# A nanobody at the chain ends of a CheW-like domain

A proline closed the target's chain, just beyond a helical stretch rich in leucine and valine. Together with a nearby loop and the chain's first residues, these formed the binding site on a CheW-like domain-containing protein from Nitrosococcus. All structures and binding outcomes here were computational estimates, and none was measured.

Target sequence: MSPDSIAMTSLRRLIGYQVQHQGIPCQIVEVLEEGPVLVLQEIACNRVIQPDQFGKARRWVPQILEIRVRGSSGQLTPGFLDLGVVQFLLP

Starting nanobody: QVQLQESGGGLVQAGGSLRLSCAASGTTSIPDGMGWYRQAPGKEREFVAAIDIGGRTNYADSVKGRFTISRDNAKNTVYLQMNSLKPEDTAVYYCAVLLYDDRVDEYVVYWGQGTQVTVSS

Structure prediction before any mutation:
């Protein structure tokens, strides 16, 4: 049994998937080897909000988010597990 | 030592249903991921379905709408409800679990020995 079930090749298969992060739709756009870390981009066109006072800031700009895959223990982090993508990591 | 025990296979007519179970023993940890694969004679093992610890699922296109994966975390057991079975579903079905193994400080995929499903015309 290979101990390398959370390999970079497996994580890179997640690139392109849409996920929810704290209720906000995002897309996985990159996996950084150090960590490893998933890089998420918020999906801007999904929320074209009426321009009110909130809407002035308003030109919503897609944010880049980093989610650590493993914690200090080597186990999967709650942030990663909450993305709900482990079912795509099985070989 | 982690062991997986599949059950529920058998012979069934086309259009019928079966429910597979796979219990993981030898661990107190809840697997982060659990899934089912199958291998027909002369073919490579292929993915069928997987489920994460929170219940989110992934299915192969060939089984979508007919098969349902579920899990019971209290029993460390994964299930596969197979409806509308077709002869092409005939295969040995294997369960797999993704589990952190303290001995190697890494995630490992453990595999069951398989259970035969045969769908007759």
């Amino acid at each position: 049994m290979s101990p390398d079930s959370i390999a970079m090749t497996s994580l890179r298969r997640l690139i392109g998937y849409q996920v929810q992060h704290q209720g906000i739709p995002c897309q996985i756009v990159e996996v950084l080897e150090e960590g490893p870390v998933l890089v998420l981009q918020e999906i801007a066109c999904n929320r074209v909000i009426q321009p009110d006072q909130f809407g002035k800031a308003r030109r919503w700009v897609p944010q880049i988010l980093e989610i650590r895959v493993r914690g200090s223990s080597g186990q999967l982090t709650p942030g990663f597990l909450d993305l709900g993508v482990v079912q795509f990591l099985l070989p | 030592q982690v062991q997986l025990q599949e059950s529920g296979g058998g012979l069934v007519q086309a259009g019928g249903s079966l429910r597979l179970s796979c219990a993981a023993s030898g661990t107190t940890s809840i697997p982060d991921g659990m899934g089912w694969y199958r291998q027909a004679p002369g073919k490579e093992r292929e993915f069928v379905a997987a489920i994460d610890i929170g219940g989110r699922t992934n299915y192969a296109d060939s089984v979508k709408g007919r098969f349902t994966i579920s899990r019971d975390n209290a029993k460390n057991t994964v299930y596969l409800q197979m409806n509308s079975l077709k002869p092409e579903d005939t295969a040995v079905y294997y369960c797999a679990v993704l589990l952190y193994d303290d001995r190697v400080d890494e995630y490992v995929v453990y595999w069951g020995q398989g259970t035969q499903v045969t769908v007759s015309s």

Numbering ran sequentially along each chain, without an antibody scheme. A script chose the substitutions, all in the nanobody, and each candidate was built on and compared with the best design so far.

## p.Glu106Val

Glu106, in the binder's CDR3, formed a salt bridge with target Arg70 but lay near the like charge of target Asp4. The variant looked like a far worse binder in the prediction than the starting design. No reliable pose emerged. In this setting, losing the salt bridge may have outweighed any relief from repulsion.

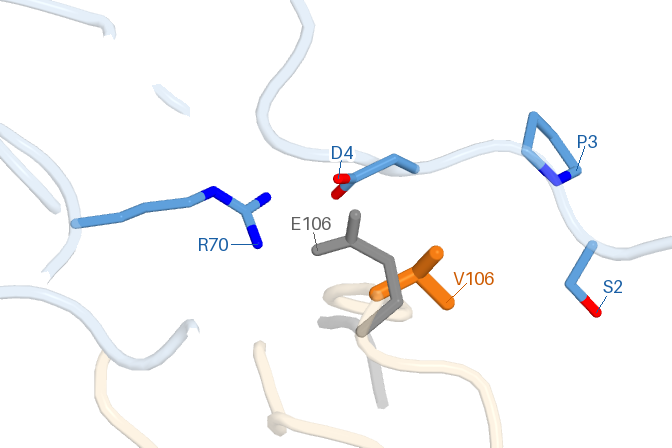
p.Glu106Val near target Asp4 and Arg70, with the old side chain gray, the new one orange and target residues blue. In every panel, a dashed line is a polar contact in that particular model; the discussion ignores those that don't recur across predictions.

## p.Asp52Ser

Asp52, in CDR2, rested against the target's helical Val86 and Gln87. The model suggested that serine might render the binder less potent. The pose shifted, Ser52 met target Leu81, and the binder's Tyr100 lost its hydrogen bond to the backbone of target Ser73. Serine was perhaps too short to hold the original seat on the helix.

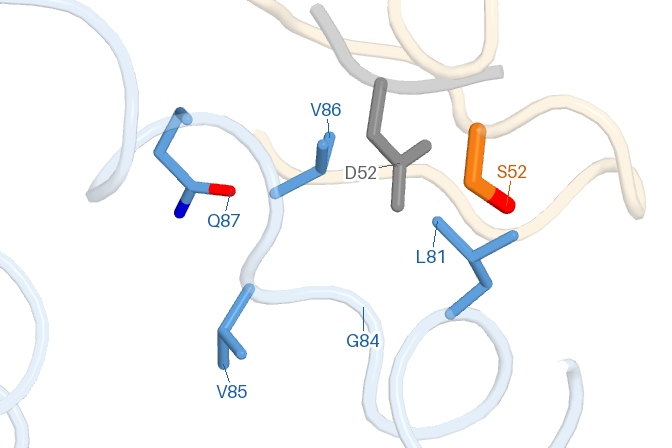
p.Asp52Ser beside target Leu81, Val86 and Gln87.

## p.Asp32Ser + p.Asp52Glu

Asp32, in CDR1, lay against target Leu76 and Leu81, and Asp52 against Val86 and Gln87. Evaluating the pair suggested poorer binding. Glu52 kept those neighbours, reached Gly84 and hydrogen-bonded to the Val86 backbone, whereas Ser32 only grazed Leu76 and Val86. Lost packing at position 32 may have cancelled the gains, although the effects were not separated.

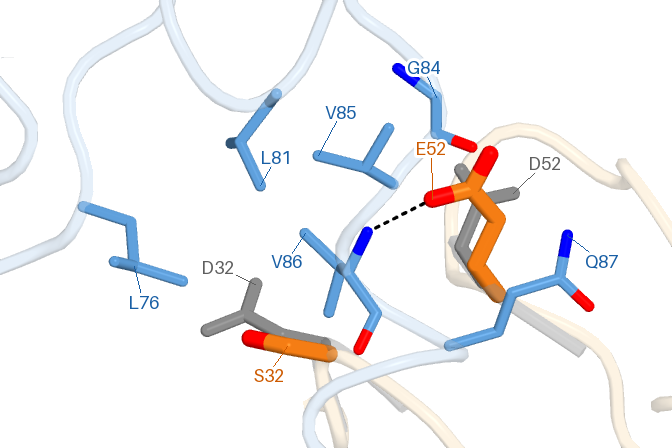
p.Asp32Ser + p.Asp52Glu among target Leu76, Leu81, Gly84, Val86 and Gln87.

## p.Tyr100Phe

Tyr100, in CDR3, hydrogen-bonded to the backbone of target Ser73 and leaned on Gln75. Removing its hydroxyl made predicted binding stronger. Phe100 lay against both Gly74 and Gln75, and the binder's Arg56 gained a hydrogen bond to the backbone of target Leu81. The ring probably settled better on the loop, where glycine leaves the backbone accessible. This candidate became the best design so far.

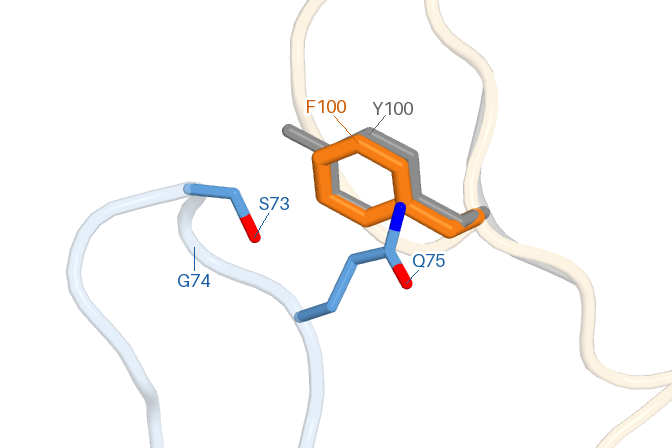
p.Tyr100Phe at the target loop of Ser73, Gly74 and Gln75.

## p.Ile51Tyr

Ile51, in CDR2, only brushed target Gln87. For predicted binding, tyrosine was very harmful. It found no lasting partner, while the binder's Asp52 lost Gln87 and its framework Tyr37 stopped packing against target Pro91. Position 51 usually faces into a nanobody's fold, so the larger ring may have disturbed CDR2.

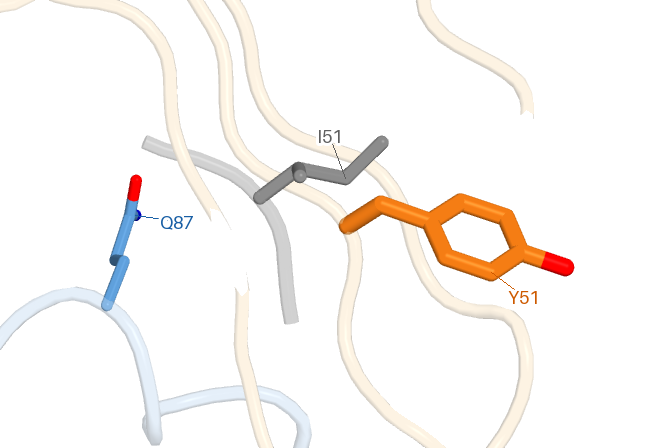
p.Ile51Tyr near target Gln87.

## p.Arg56Tyr + p.Asp102Arg

Arg56, in CDR2, hydrogen-bonded to the backbones of target Leu81 and Asp82 and covered Gly84; Asp102, in CDR3, had no regular contact. The variant looked like a better binder in the model. Tyr56 stayed on Gly84 without those hydrogen bonds, and Arg102 just reached target Gln75. A flat ring may have suited the exposed glycine, or the charge reversal may have helped. Neither was tested alone, and both were carried forward.

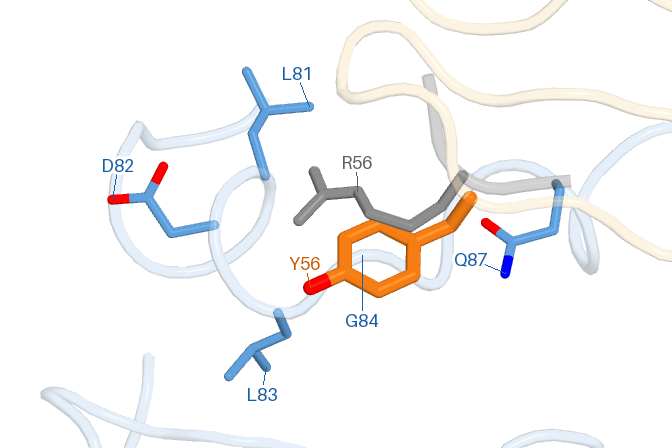
p.Arg56Tyr beside target Leu81, Asp82 and Gly84.

## p.Asp32Thr + p.Leu98Arg + p.Phe100Trp

Asp32 met target Leu76 and Leu81, Phe100 met Gly74 and Gln75, and CDR3's Leu98 lightly touched Ser5, Ile6, Val86 and Leu90. The changes were predicted to render the binder much less potent, and no credible complex formed. Arginine's charge in largely nonpolar surroundings was a plausible cause, though the other substitutions could have contributed.

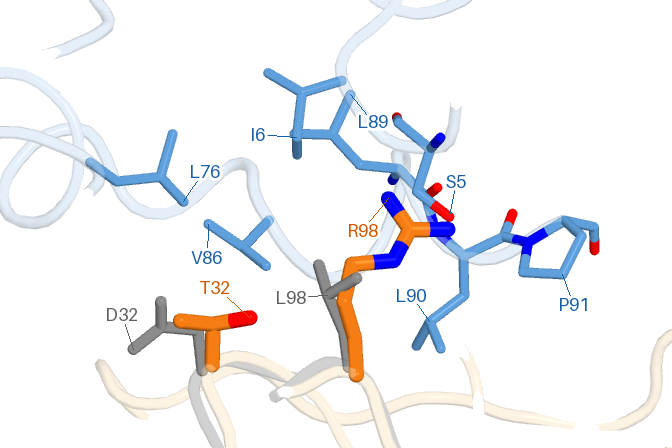
p.Leu98Arg and p.Asp32Thr laid onto the earlier design's pose, near target Ile6, Leu76, Val86 and Leu90.

## p.Asp52Ser + p.Glu106Val

Asp52 still rested on target Val86 and Gln87, and Glu106 still paired with Arg70. The calculation suggested far poorer binding. Ser52 scarcely reached the helix, the binder's Asn58 lost Gln87, and Val106 lay against target Asp4 with no salt bridge. Loosening both sides of the interface at once may have been too costly.

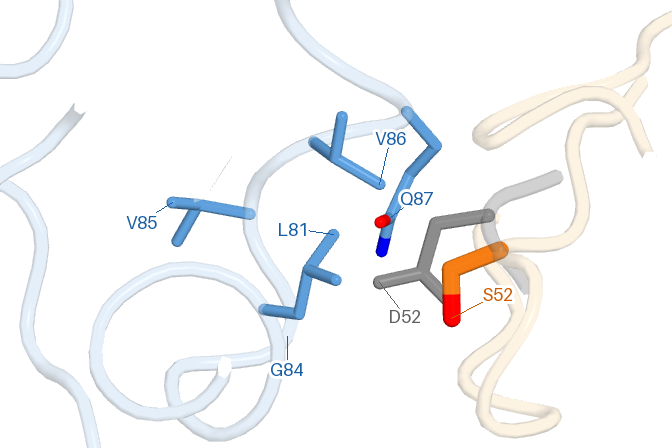
p.Asp52Ser facing target Val86 and Gln87.

## p.Asp52Ser

The same replacement for Asp52, the neighbour of target Val86 and Gln87, came next with Glu106 left intact. It made computed binding weaker. Ser52 retained only a faint touch on Val86, again suggesting that serine lacked the necessary reach.

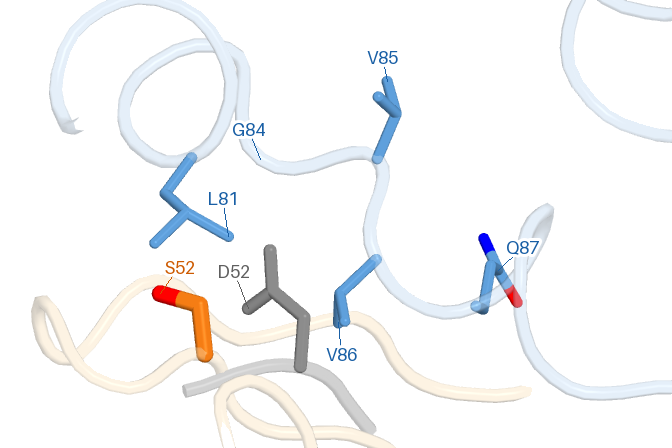
p.Asp52Ser near target Leu81, Val86 and Gln87.

## p.Ala96Arg + p.Phe100Tyr

Ala96, at the base of CDR3, grazed target Leu90, while Phe100 covered Gly74 and Gln75. For modelled binding, the pair was highly detrimental and left no dependable pose. Tyr100 had permitted a complex before, so a long, charged side chain crowded beside Leu90 seemed the likelier difficulty.

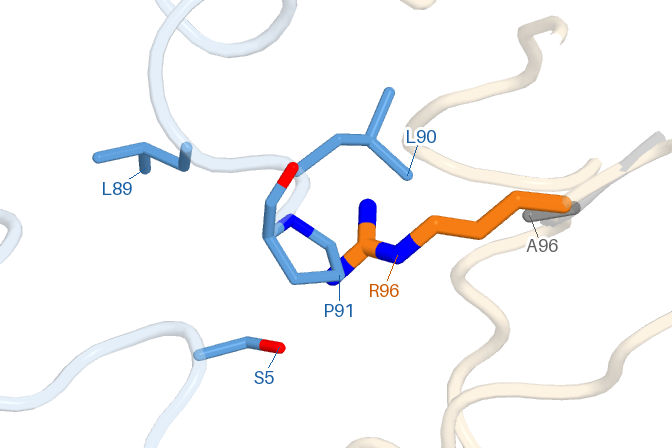
p.Ala96Arg laid onto the earlier design's pose, near target Leu89, Leu90 and Pro91.

## p.Asp52Tyr + p.Tyr107Leu

Asp52 sat on target Val86 and Gln87. Tyr107, in CDR3, lay against Ile6, Gln75 and Leu76 and hydrogen-bonded to the Leu76 backbone. The variant looked like a far worse binder in the prediction. The pose moved, Tyr52 met Leu81 and Val86, and the binder's Tyr37 let go of Pro91. Leu107 kept Ile6 and Leu76 and paired its backbone with Ile6, but lost Gln75 and the bond to Leu76. Either the added bulk or the missing phenol could have displaced the binder.

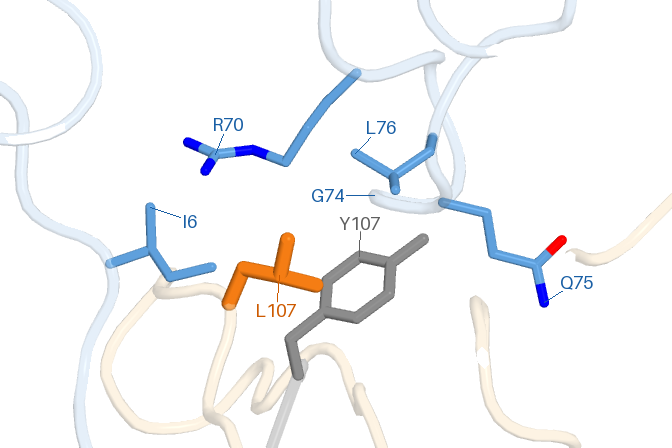
p.Tyr107Leu among target Ile6, Gln75 and Leu76.

## p.Tyr56Gly + p.Phe100Tyr + p.Tyr107Asp

Tyr56 covered target Gly84, Phe100 covered Gly74 and Gln75, and Tyr107 spanned Ile6, Gln75 and Leu76. Together the changes were expected to render the binder far less potent. The model found no convincing pose, perhaps because aromatic packing had been stripped away and a carboxylate placed among nonpolar side chains.

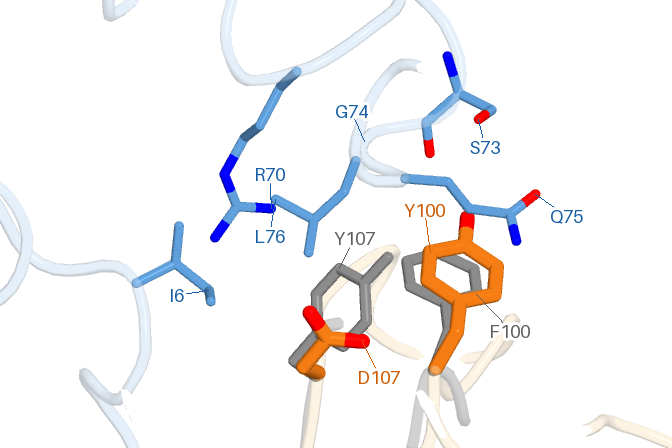
p.Tyr107Asp and p.Phe100Tyr laid onto the earlier design's pose, near target Ile6, Gly74, Gln75 and Leu76.

## p.Thr57Gly

Thr57, in CDR2, made only glancing contact with target Gln87. Modelling glycine there suggested much poorer binding. Gly57 had no persistent contact, and the binder's Leu98 and Val109 gained target Leu89 and Leu90, respectively. The contacts did not explain the decline; glycine may have loosened the CDR2 strand.

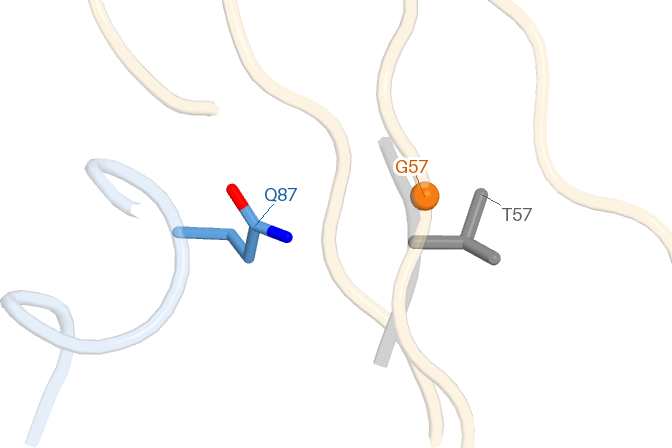
p.Thr57Gly near target Gln87.

## p.Asp105Gly

Asp105, in CDR3, had no stable partner on the target. Glycine made predicted binding about the same. It skimmed target Arg70 and Ser73, while the binder's Glu106 came close to the like-charged Asp4 and its Trp111 lost Pro91. The aspartate apparently contributed little, and the substitution was not kept.

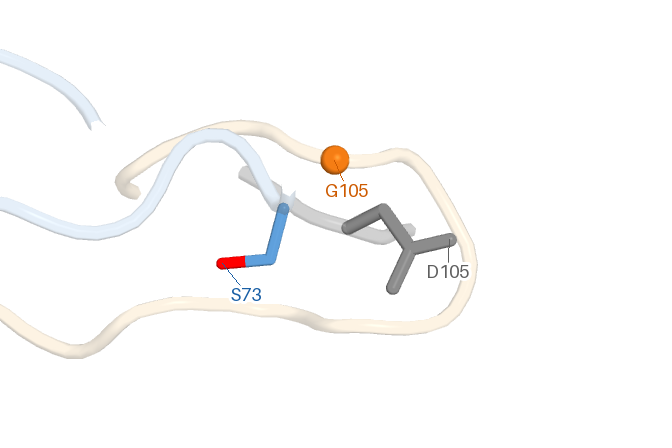
p.Asp105Gly near target Ser73.

## p.Arg102Asp + p.Glu106Asp + p.Tyr107Asp

Arg102 brushed target Gln75, Glu106 paired with Arg70, and Tyr107 spanned Ile6, Gln75 and Leu76. For computed binding, the combination was severely harmful, and no trustworthy pose resulted. Loss of the Tyr107 ring and added negative charge in a loop near target Asp4 were both plausible causes.

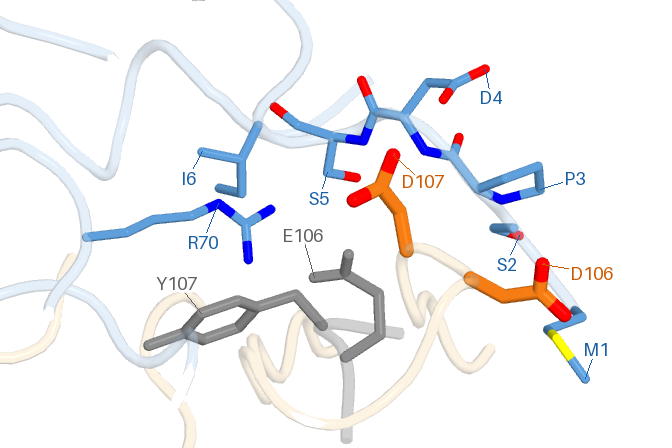
p.Tyr107Asp and p.Glu106Asp laid onto the earlier design's pose, near target Asp4, Ile6 and Arg70.

## p.Gly33Ala + p.Leu99Ala + p.Glu106Val

Gly33, in CDR1, hardly reached target Val86 and Leu90; Leu99, in CDR3, had no sustained contact; Glu106 held the salt bridge to Arg70. The variant looked like a better binder in the prediction, and all three substitutions were kept.

Ala33 packed against Val86 and Leu90, Ala99 remained without a partner, and Val106 lay on Asp4. The binder's Leu98 settled on target Ile6, and the backbone of Tyr107 hydrogen-bonded to Asp4 and Ser5, although Asp32 lost Leu81 and Asn58 lost Gln87. The new methyl group may have filled a nonpolar gap while CDR3 closed on the target's N-terminal segment. Because Val106 had fared badly twice, its value evidently depended on its surroundings, and no single substitution could claim the gain.

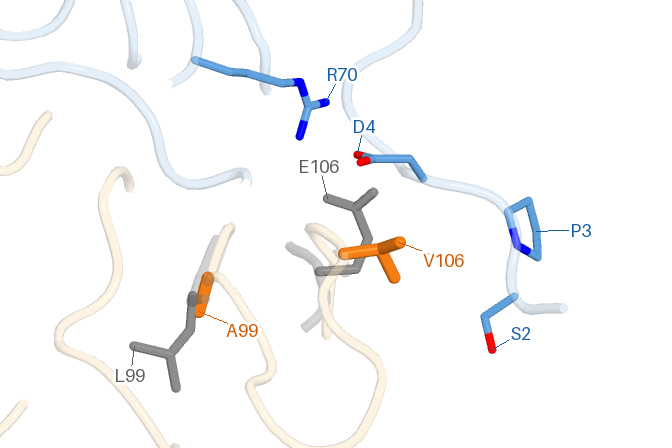
p.Glu106Val and p.Leu99Ala, with target Ser2, Pro3, Asp4 and Arg70.

## What the target wanted from a binder

The best design overall carried p.Gly33Ala + p.Arg56Tyr + p.Leu99Ala + p.Tyr100Phe + p.Asp102Arg + p.Glu106Val. It was predicted to bind far better than the start, with a confidently modelled interface.

Final nanobody: QVQLQESGGGLVQAGGSLRLSCAASGTTSIPDAMGWYRQAPGKEREFVAAIDIGGYTNYADSVKGRFTISRDNAKNTVYLQMNSLKPEDTAVYYCAVLAFDRRVDVYVVYWGQGTQVTVSS

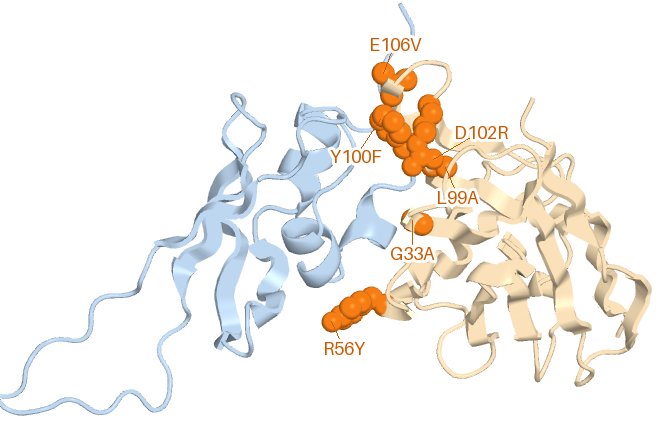
The final complex, with the target pale blue, the binder pale orange and side chains that differ from the start as orange spheres.

The predictions favored close, largely nonpolar packing supported by hydrogen bonds to the target's backbone. The binder's Tyr107 joined target Ile6 to Gln75 and Leu76, and Phe100 suited Gly74 and Gln75 better than tyrosine did. Small Ala33 and aliphatic Leu98 met target Leu90 and its nonpolar neighbours. Along the helix, aspartate was the preferred residue among those tried at binder position 52, with Tyr56 over target Gly84. The binder's Tyr37, Val109 and Trp111, never varied, surrounded the terminal Pro91.

The predictions disfavored serine at binder position 52, tyrosine at 51 and glycine at 57, even though the last two positions scarcely touched the target. Every combination that replaced Tyr107 or put arginine at 96 or 98 also fared badly. The salt bridge from Glu106 to target Arg70 was best retained, except when valine arrived with Ala33 and Ala99 and CDR3 gained a closer hold on the start of the target's chain.